Side chains at the interface of a minibinder and a VOC domain protein

The target, a VOC domain-containing protein from Bacilli: MLHHVEIYVSDLETSRAFYDFLLTKLGYSLYQEWDKGLSYKKAEQYLVFVQTPEDFLEAGYHRCRTGLNHLAFHAGTPDEIDQWRKEFLSRRVKLLYDDRYPHAGGPDHYALYLEDPDGIKIELVGEGV

The starting minibinder, 63 residues long: QSPEYSADMREFLKTPKGQRRMAHLERIANNGFGNTEEAFKRQLAYMMRAFARWRKEKRAAQQ

The site on the target is rich in acidic residues, including Asp11, Glu13, Glu54, Glu58, Glu115 and Asp118. It also has a hydrophobic patch formed by Ala17, Phe18, Phe21, Phe88 and Val93. The binder faces it with helices 2 and 3 and the loop between them.

Every structure and binding effect described here is computed, not measured. Each step makes one or two substitutions in the binder and is compared with the parent, the best design so far. Substitutions are carried forward only when a step yields a new parent.

Step 1. What happens with Ile28 to Tyr and Tyr46 to Asn? Ile28, in helix 2, has no consistent target contact. Tyr46, in helix 3, rests against target Glu54 and Leu57 and hydrogen-bonds to the Glu58 backbone.

Prediction: The variant ranks worse, and its placement on the target is uncertain. Losing the ring at 46 is a plausible cause, but the two substitutions cannot be separated.

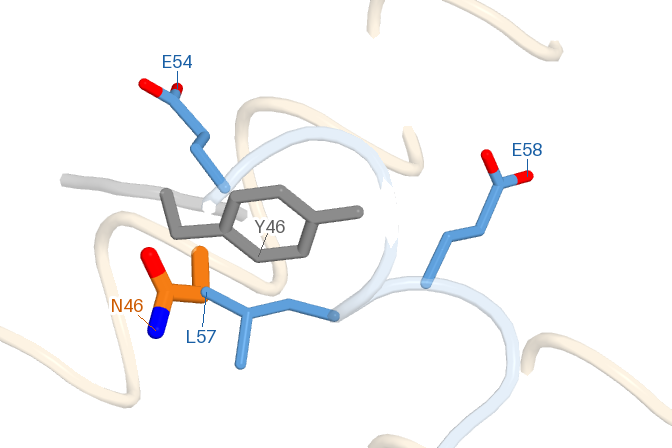
Tyr46 to Asn, with the old side chain gray, the new one orange, and target Glu54, Leu57 and Glu58 blue. These views use one predicted model apiece and draw its polar contacts as dashes; only those that persist from model to model count as bonds in the text.

Step 2. Arg27, in helix 2, forms a salt bridge with target Glu115 and lies along Pro117, Asp118 and Gly119. What does Arg27 to Glu do?

Prediction: Predicted binding is reduced. No reliable bound structure emerges, but a carboxylate would presumably forfeit the salt bridge and be repelled by this acidic surface.

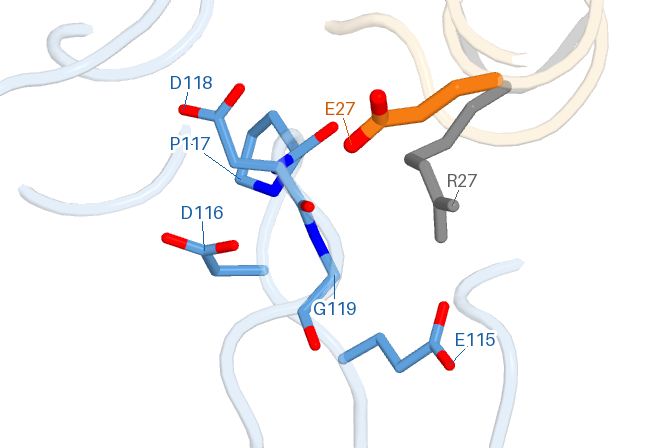
Arg27 to Glu, overlaid on the parent's pose, beside target Glu115 through Gly119.

Step 3. How does Tyr46 to Asp fare, replacing the side chain that meets target Glu54, Leu57 and Glu58?

Prediction: It scores below the parent. Its contacts are unresolved, though aspartate probably gives up the ring's packing and brings negative charge near the target's glutamates.

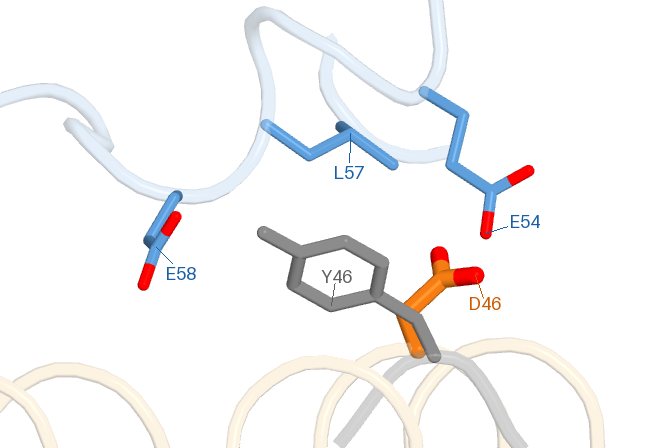
Tyr46 to Asp beside target Glu54, Leu57 and Glu58.

Step 4. Ser6, in helix 1, makes no lasting target contact, while Ala39, in helix 3, grazes target Asp11 and Thr14. What follows from Ser6 to Pro with Ala39 to Val?

Prediction: Predicted binding is essentially unchanged, and the parent stays. The variant cannot be placed with confidence. Both substitutions may be tolerated, or their effects may cancel.

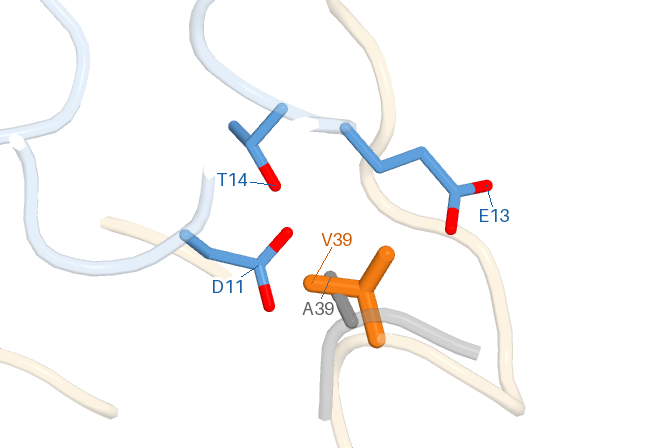
Ala39 to Val near target Asp11, Glu13 and Thr14.

Step 5. What about Gly32 to Trp, at a loop position that only brushes target Arg91?

Prediction: The variant ranks about level with the parent and is not kept. Where the indole would sit is unclear, and its extra surface brings no evident benefit.

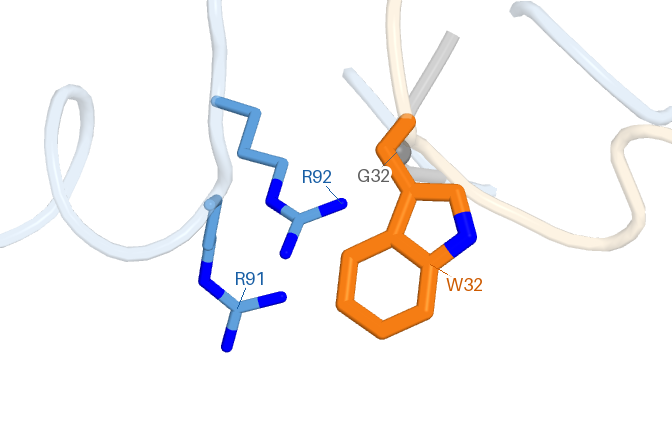
Gly32 to Trp near target Arg91 and Arg92.

Step 6. Arg21, in helix 2, hydrogen-bonds to the backbone of target Leu57. What is the effect of Arg21 to Tyr?

Prediction: The modelled interface improves, making this the new parent. Tyr21 lies against target Glu58. Elsewhere, binder Tyr46 loses its hydrogen bond to the Glu58 backbone, and binder Arg53 its salt bridge with target Glu54. Packing by the ring seems to outweigh these losses, perhaps because exposed polar contacts must compete with water.

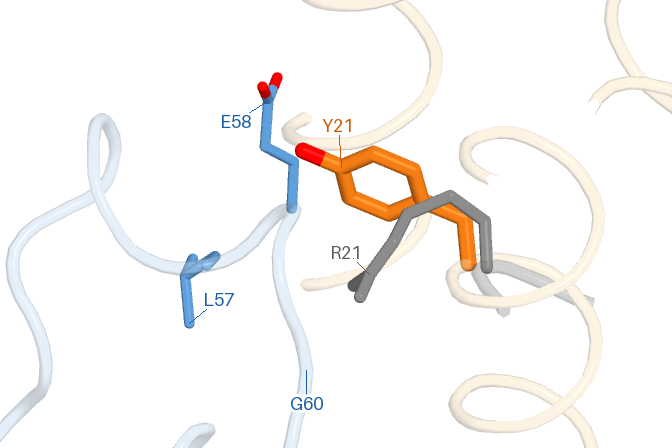
Arg21 to Tyr beside target Leu57, Glu58 and Gly60.

Step 7. Ala39 sits just within reach of target Asp11 and Thr14. How does Ala39 to Asn compare?

Prediction: It ranks worse. Yet Asn39 meets target Asp11 and hydrogen-bonds to Thr14, and binder Arg42 gains a salt bridge with target Glu13. The cost may lie elsewhere: binder Glu38 comes close to the like-charged Glu13, and binder Arg27 slips off target Pro117.

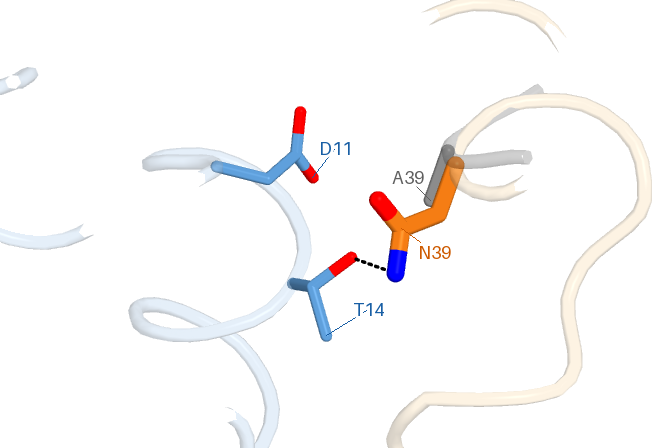
Ala39 to Asn with target Asp11 and Thr14.

Step 8. What comes of Ile28 to Val together with Ala39 to Gly? In this parent, both old residues lightly touch target Thr14, and Ala39 also grazes Asp11.

Prediction: The pair scores far below the parent, with no dependable bound arrangement. Both substitutions trim side chains and lower helix propensity, so either might loosen the binder's fold.

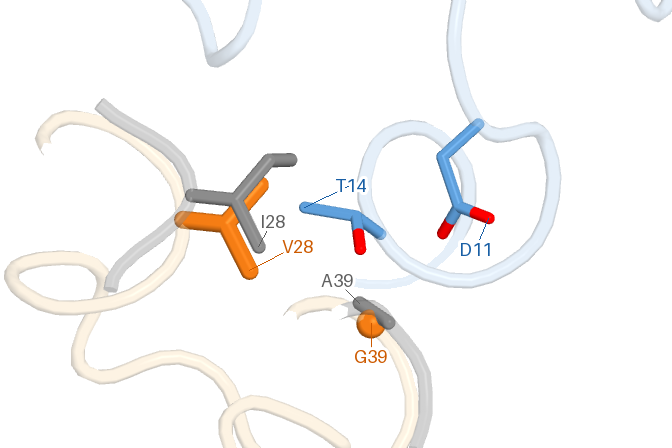
Ala39 to Gly and Ile28 to Val near target Asp11 and Thr14.

Step 9. In helix 3, Tyr46 rests on target Glu54 and Leu57, while Arg49 packs against Glu54 and pairs with its charge. What do Tyr46 to Lys and Arg49 to Val do?

Prediction: The modelled interface deteriorates sharply, and the new contacts cannot be assigned. Removing a ring and a salt bridge together probably undermines the hold around target Glu54, though each one's share is unknown.

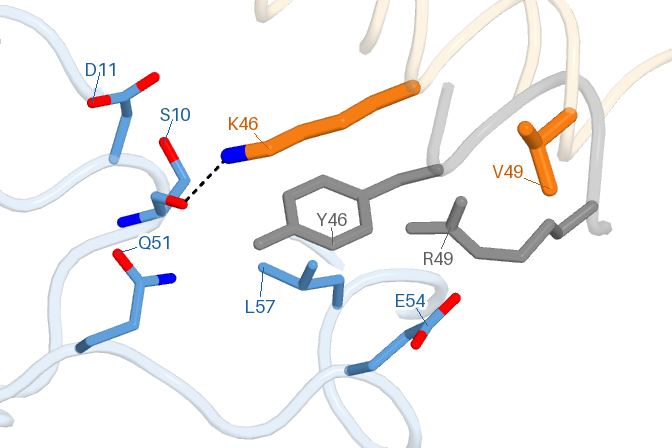
Tyr46 to Lys and Arg49 to Val near target Gln51, Glu54 and Leu57.

Step 10. Arg20, in helix 2, hydrogen-bonds to the backbone of target Glu58 and Ala59 and leans on Ala59. How does Arg20 to Tyr fare?

Prediction: This substitution is predicted to weaken binding. Tyr20 lies against target Gly60, and binder His24 and Arg27 gain contacts with target Asp118 and Pro117, respectively. These apparently do not replace arginine's hydrogen bonds to neighboring backbone carbonyls.

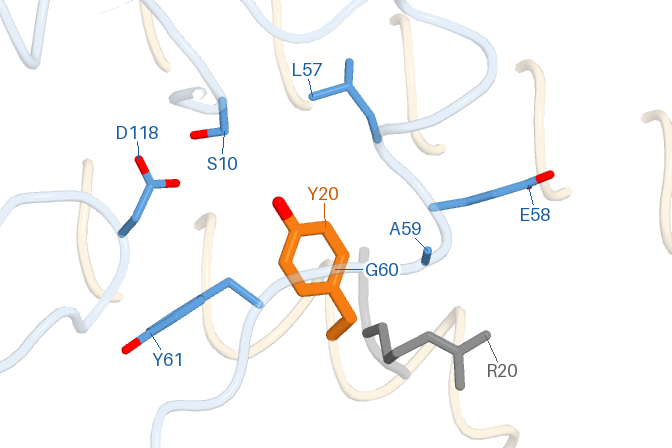
Arg20 to Tyr beside target Leu57 through Tyr61.

Step 11. What happens with Asn35 to Leu and Tyr46 to Arg? Asn35, in the loop, has no regular target partner, and Tyr46 covers target Glu54 and Leu57.

Prediction: The variant ranks worse. Leu35 still finds no partner. Arg46 keeps target Leu57, bonds to the Ser10 backbone and forms a salt bridge with Asp11. Binder Arg53 regains target Glu54, but binder Gln43 loses its bond to the Ser10 backbone. Arg46 may be displacing a useful contact, although a cost from Leu35 cannot be excluded.

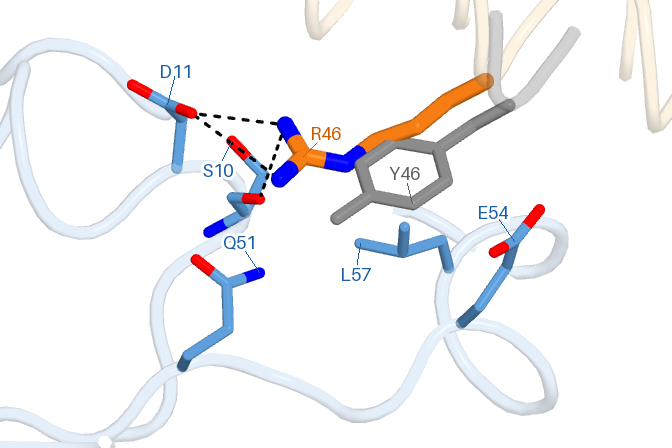
Tyr46 to Arg among target Ser10, Asp11, Glu54 and Leu57.

Step 12. Arg27 pairs with target Glu115 and lines the loop from Pro117 to Gly119. What does Arg27 to Phe do?

Prediction: Predicted binding is greatly reduced, and the binder's position is uncertain. Together with the glutamate variant, this suggests that the acidic surroundings call for a positive hydrogen-bond donor, which a ring's bulk cannot replace.

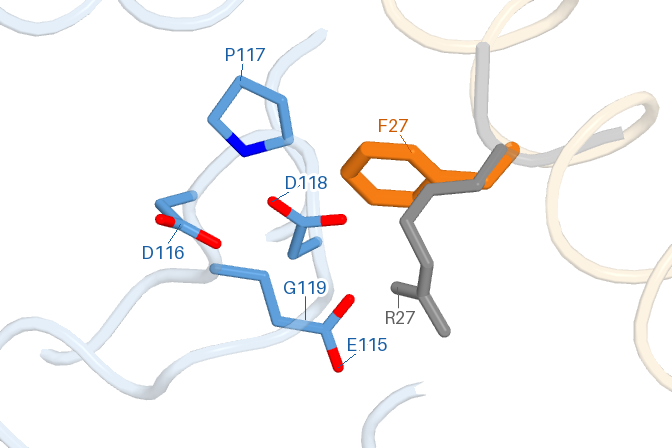
Arg27 to Phe, overlaid on the parent's pose, beside target Glu115 through Gly119.

Step 13. Phe33, in the binder's loop, nestles among target Ala17, Phe18, Phe21, Phe88, Arg91 and Val93. What is the effect of Phe33 to Tyr?

Prediction: It scores far below the parent. No trustworthy pose shows why, but the added hydroxyl may crowd this largely hydrophobic pocket or be buried without a hydrogen-bond partner.

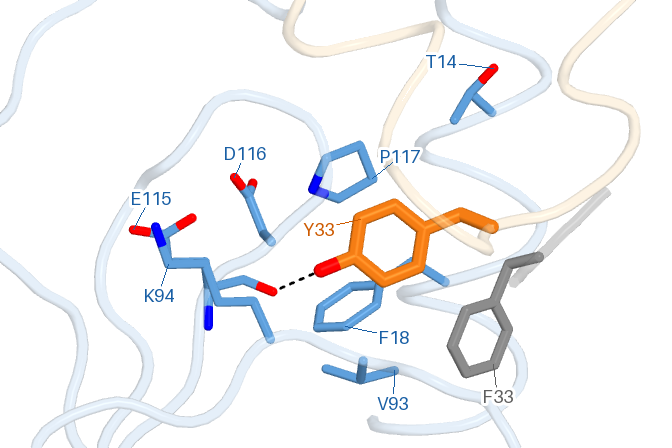
Phe33 to Tyr near target Thr14, Phe18, Val93 and Pro117.

Step 14. What about Asn31 to Ser, at a loop position that skims target Thr14 and Pro117?

Prediction: The variant ranks better and becomes the parent. Ser31 keeps these light contacts and also brushes target Val93. So small a difference in contacts does not explain the gain, though a shorter polar side chain may suit the loop.

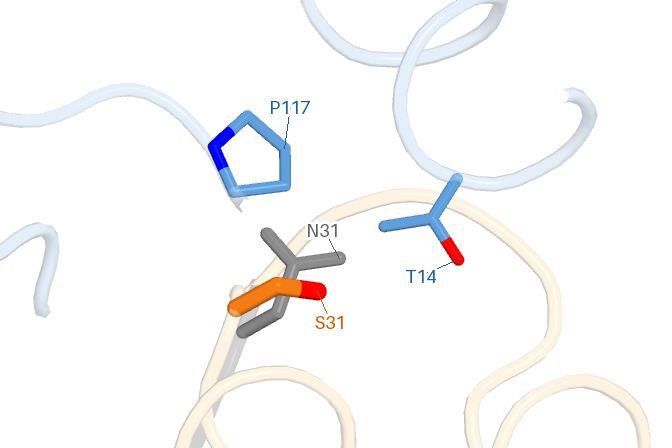
Asn31 to Ser with target Thr14 and Pro117.

Step 15. Gln43, in helix 3, hydrogen-bonds to the backbone of target Ser10. How does Gln43 to Val compare?

Prediction: The modelled interface deteriorates. Val43 makes no persistent target contact. Binder Arg27 gains a bond to the backbone of target Pro117, but loses its Glu115 salt bridge and its packing with Pro117 and Gly119. Glutamine's amide may therefore help align the wider interface.

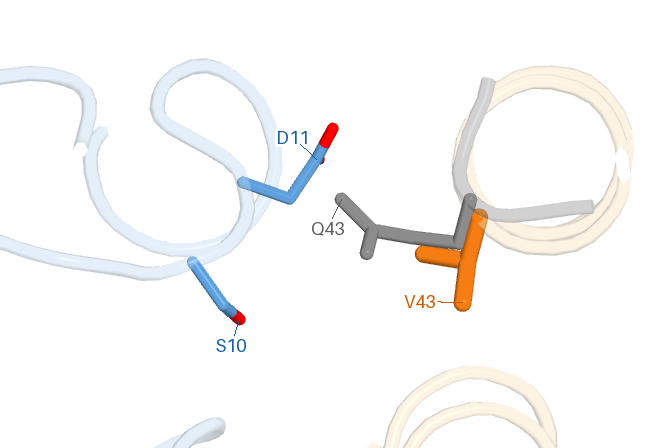
Gln43 to Val near target Ser10 and Asp11.

Step 16. In helix 2, Tyr21 lies against target Glu58, while His24 touches and hydrogen-bonds to target Ser10. What follows from Tyr21 to Trp with His24 to Gln?

Prediction: Predicted binding is greatly improved, and both substitutions pass into the new parent. Trp21 spans target Leu57 and Glu58, and Gln24 preserves the hydrogen bond to Ser10. The larger ring plausibly buries more nonpolar surface, but the gain can be assigned only to the pair.

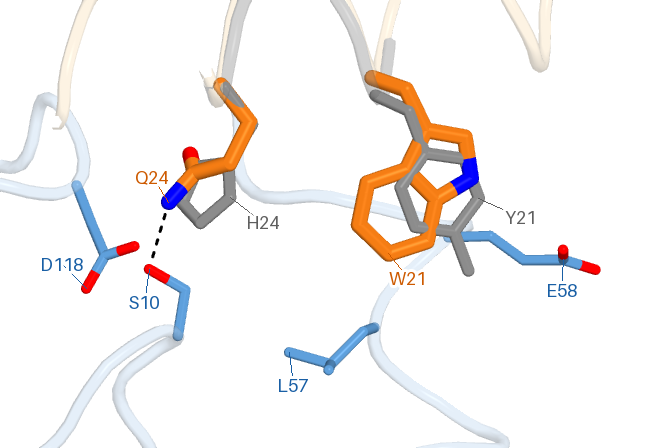
Tyr21 to Trp and His24 to Gln with target Ser10, Leu57, Glu58 and Asp118.

Step 17. Arg20 still bonds to the backbone of target Glu58 and Ala59. What does Arg20 to Tyr do in this parent?

Prediction: It ranks far worse. Tyr20 settles on target Gly60 and Tyr61. Some contacts form elsewhere, but binder Trp21 loses target Glu58 and binder Tyr46 loses target Glu54. Arginine's backbone bonds again appear important, perhaps because they hold the nearby rings in place.

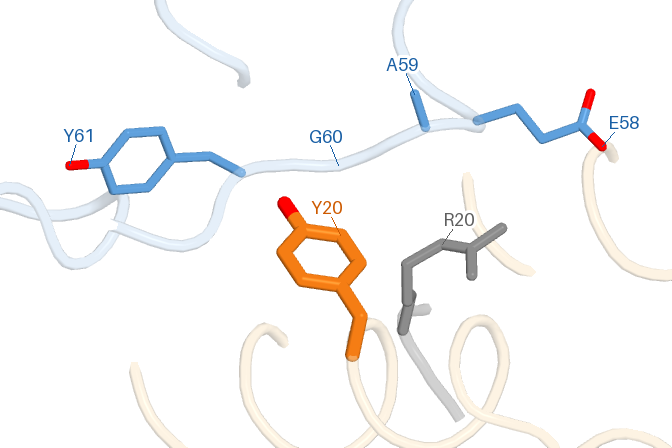
Arg20 to Tyr beside target Glu58, Ala59, Gly60 and Tyr61.

Step 18. How does Ala39 to Lys fare, where alanine makes only glancing contact with target Asp11 and Thr14?

Prediction: It is predicted to weaken binding substantially. Lys39 only grazes the same residues and forms no salt bridge. Binder Gln24 still touches target Ser10 but loses its hydrogen bond, while binder Ile28 moves against target Asp11 and Pro117. The long side chain may be shifting how the binder sits.

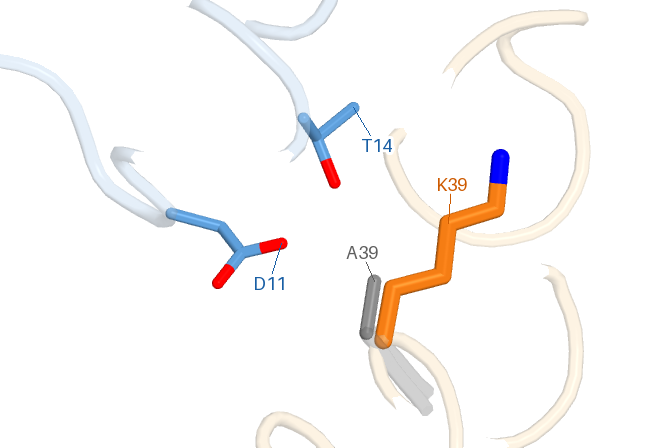
Ala39 to Lys near target Asp11 and Thr14.

Step 19. What comes of Arg27 to Lys with Tyr46 to Phe? Arg27 pairs with target Glu115 and lines Pro117 through Gly119, and Tyr46 rests on target Glu54 and Leu57.

Prediction: The variant scores far below the parent. Lys27 keeps the salt bridge and most of the packing but loses target Pro117, which binder Ser31 now meets more closely. Phe46 retains tyrosine's partners. These modest changes hardly explain so large a drop, which could reflect the missing guanidinium group, the missing hydroxyl or both.

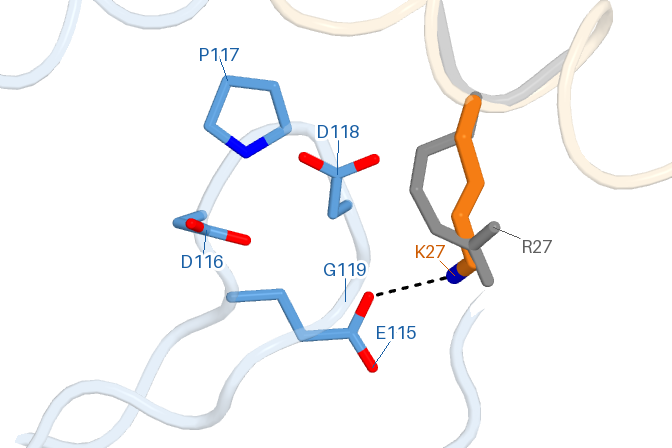
Arg27 to Lys beside target Glu115 through Gly119.

The best design overall comes from step 16. It carries Arg21 to Trp, His24 to Gln and Asn31 to Ser, ranks far better than the start, and has a confidently predicted interface.

Its sequence: QSPEYSADMREFLKTPKGQRWMAQLERIANSGFGNTEEAFKRQLAYMMRAFARWRKEKRAAQQ

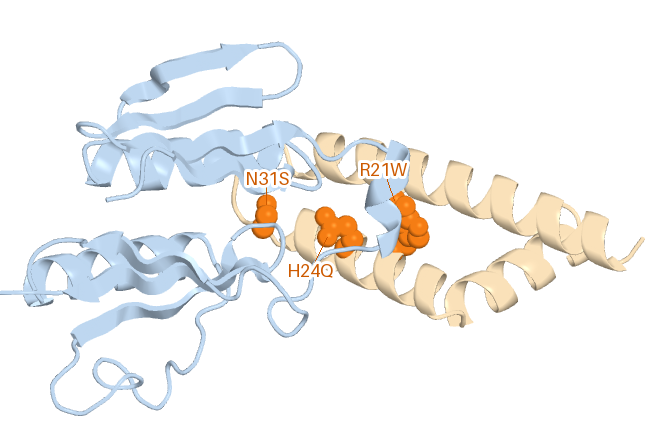
The final complex, with the target pale blue, the binder pale orange and side chains that differ from the start as orange spheres.

Against this target, the predictions favor a hydrophobic anchor supported by aromatic packing and well-placed positive charges. Binder position 33 prefers phenylalanine in the hydrophobic pocket. Arginine is favored at 27, facing target Glu115 and the adjoining loop, and at 20, bonding to the backbone of target Glu58 and Ala59. Binder Lys17, Arg42 and Arg49 add salt bridges to target Glu58, Asp11 and Glu54, respectively, though none is tested alone.

Around target Leu57, the predictions favor rings, with tryptophan at binder position 21 and tyrosine at 46. Target Ser10 is served by hydrogen-bonding glutamines at 43 and 24, the latter assessed only alongside Trp21. Serine suits position 31, and a small nonpolar side chain appears to suit 39.

The changes to avoid, by these predictions, are acids at binder positions 27 and 46, a ring in place of Arg20 or Arg27, a hydroxyl on Phe33, loss of the amide at 43, and larger polar residues at 39. Even on this acidic surface, an added positive charge does not by itself improve predicted binding.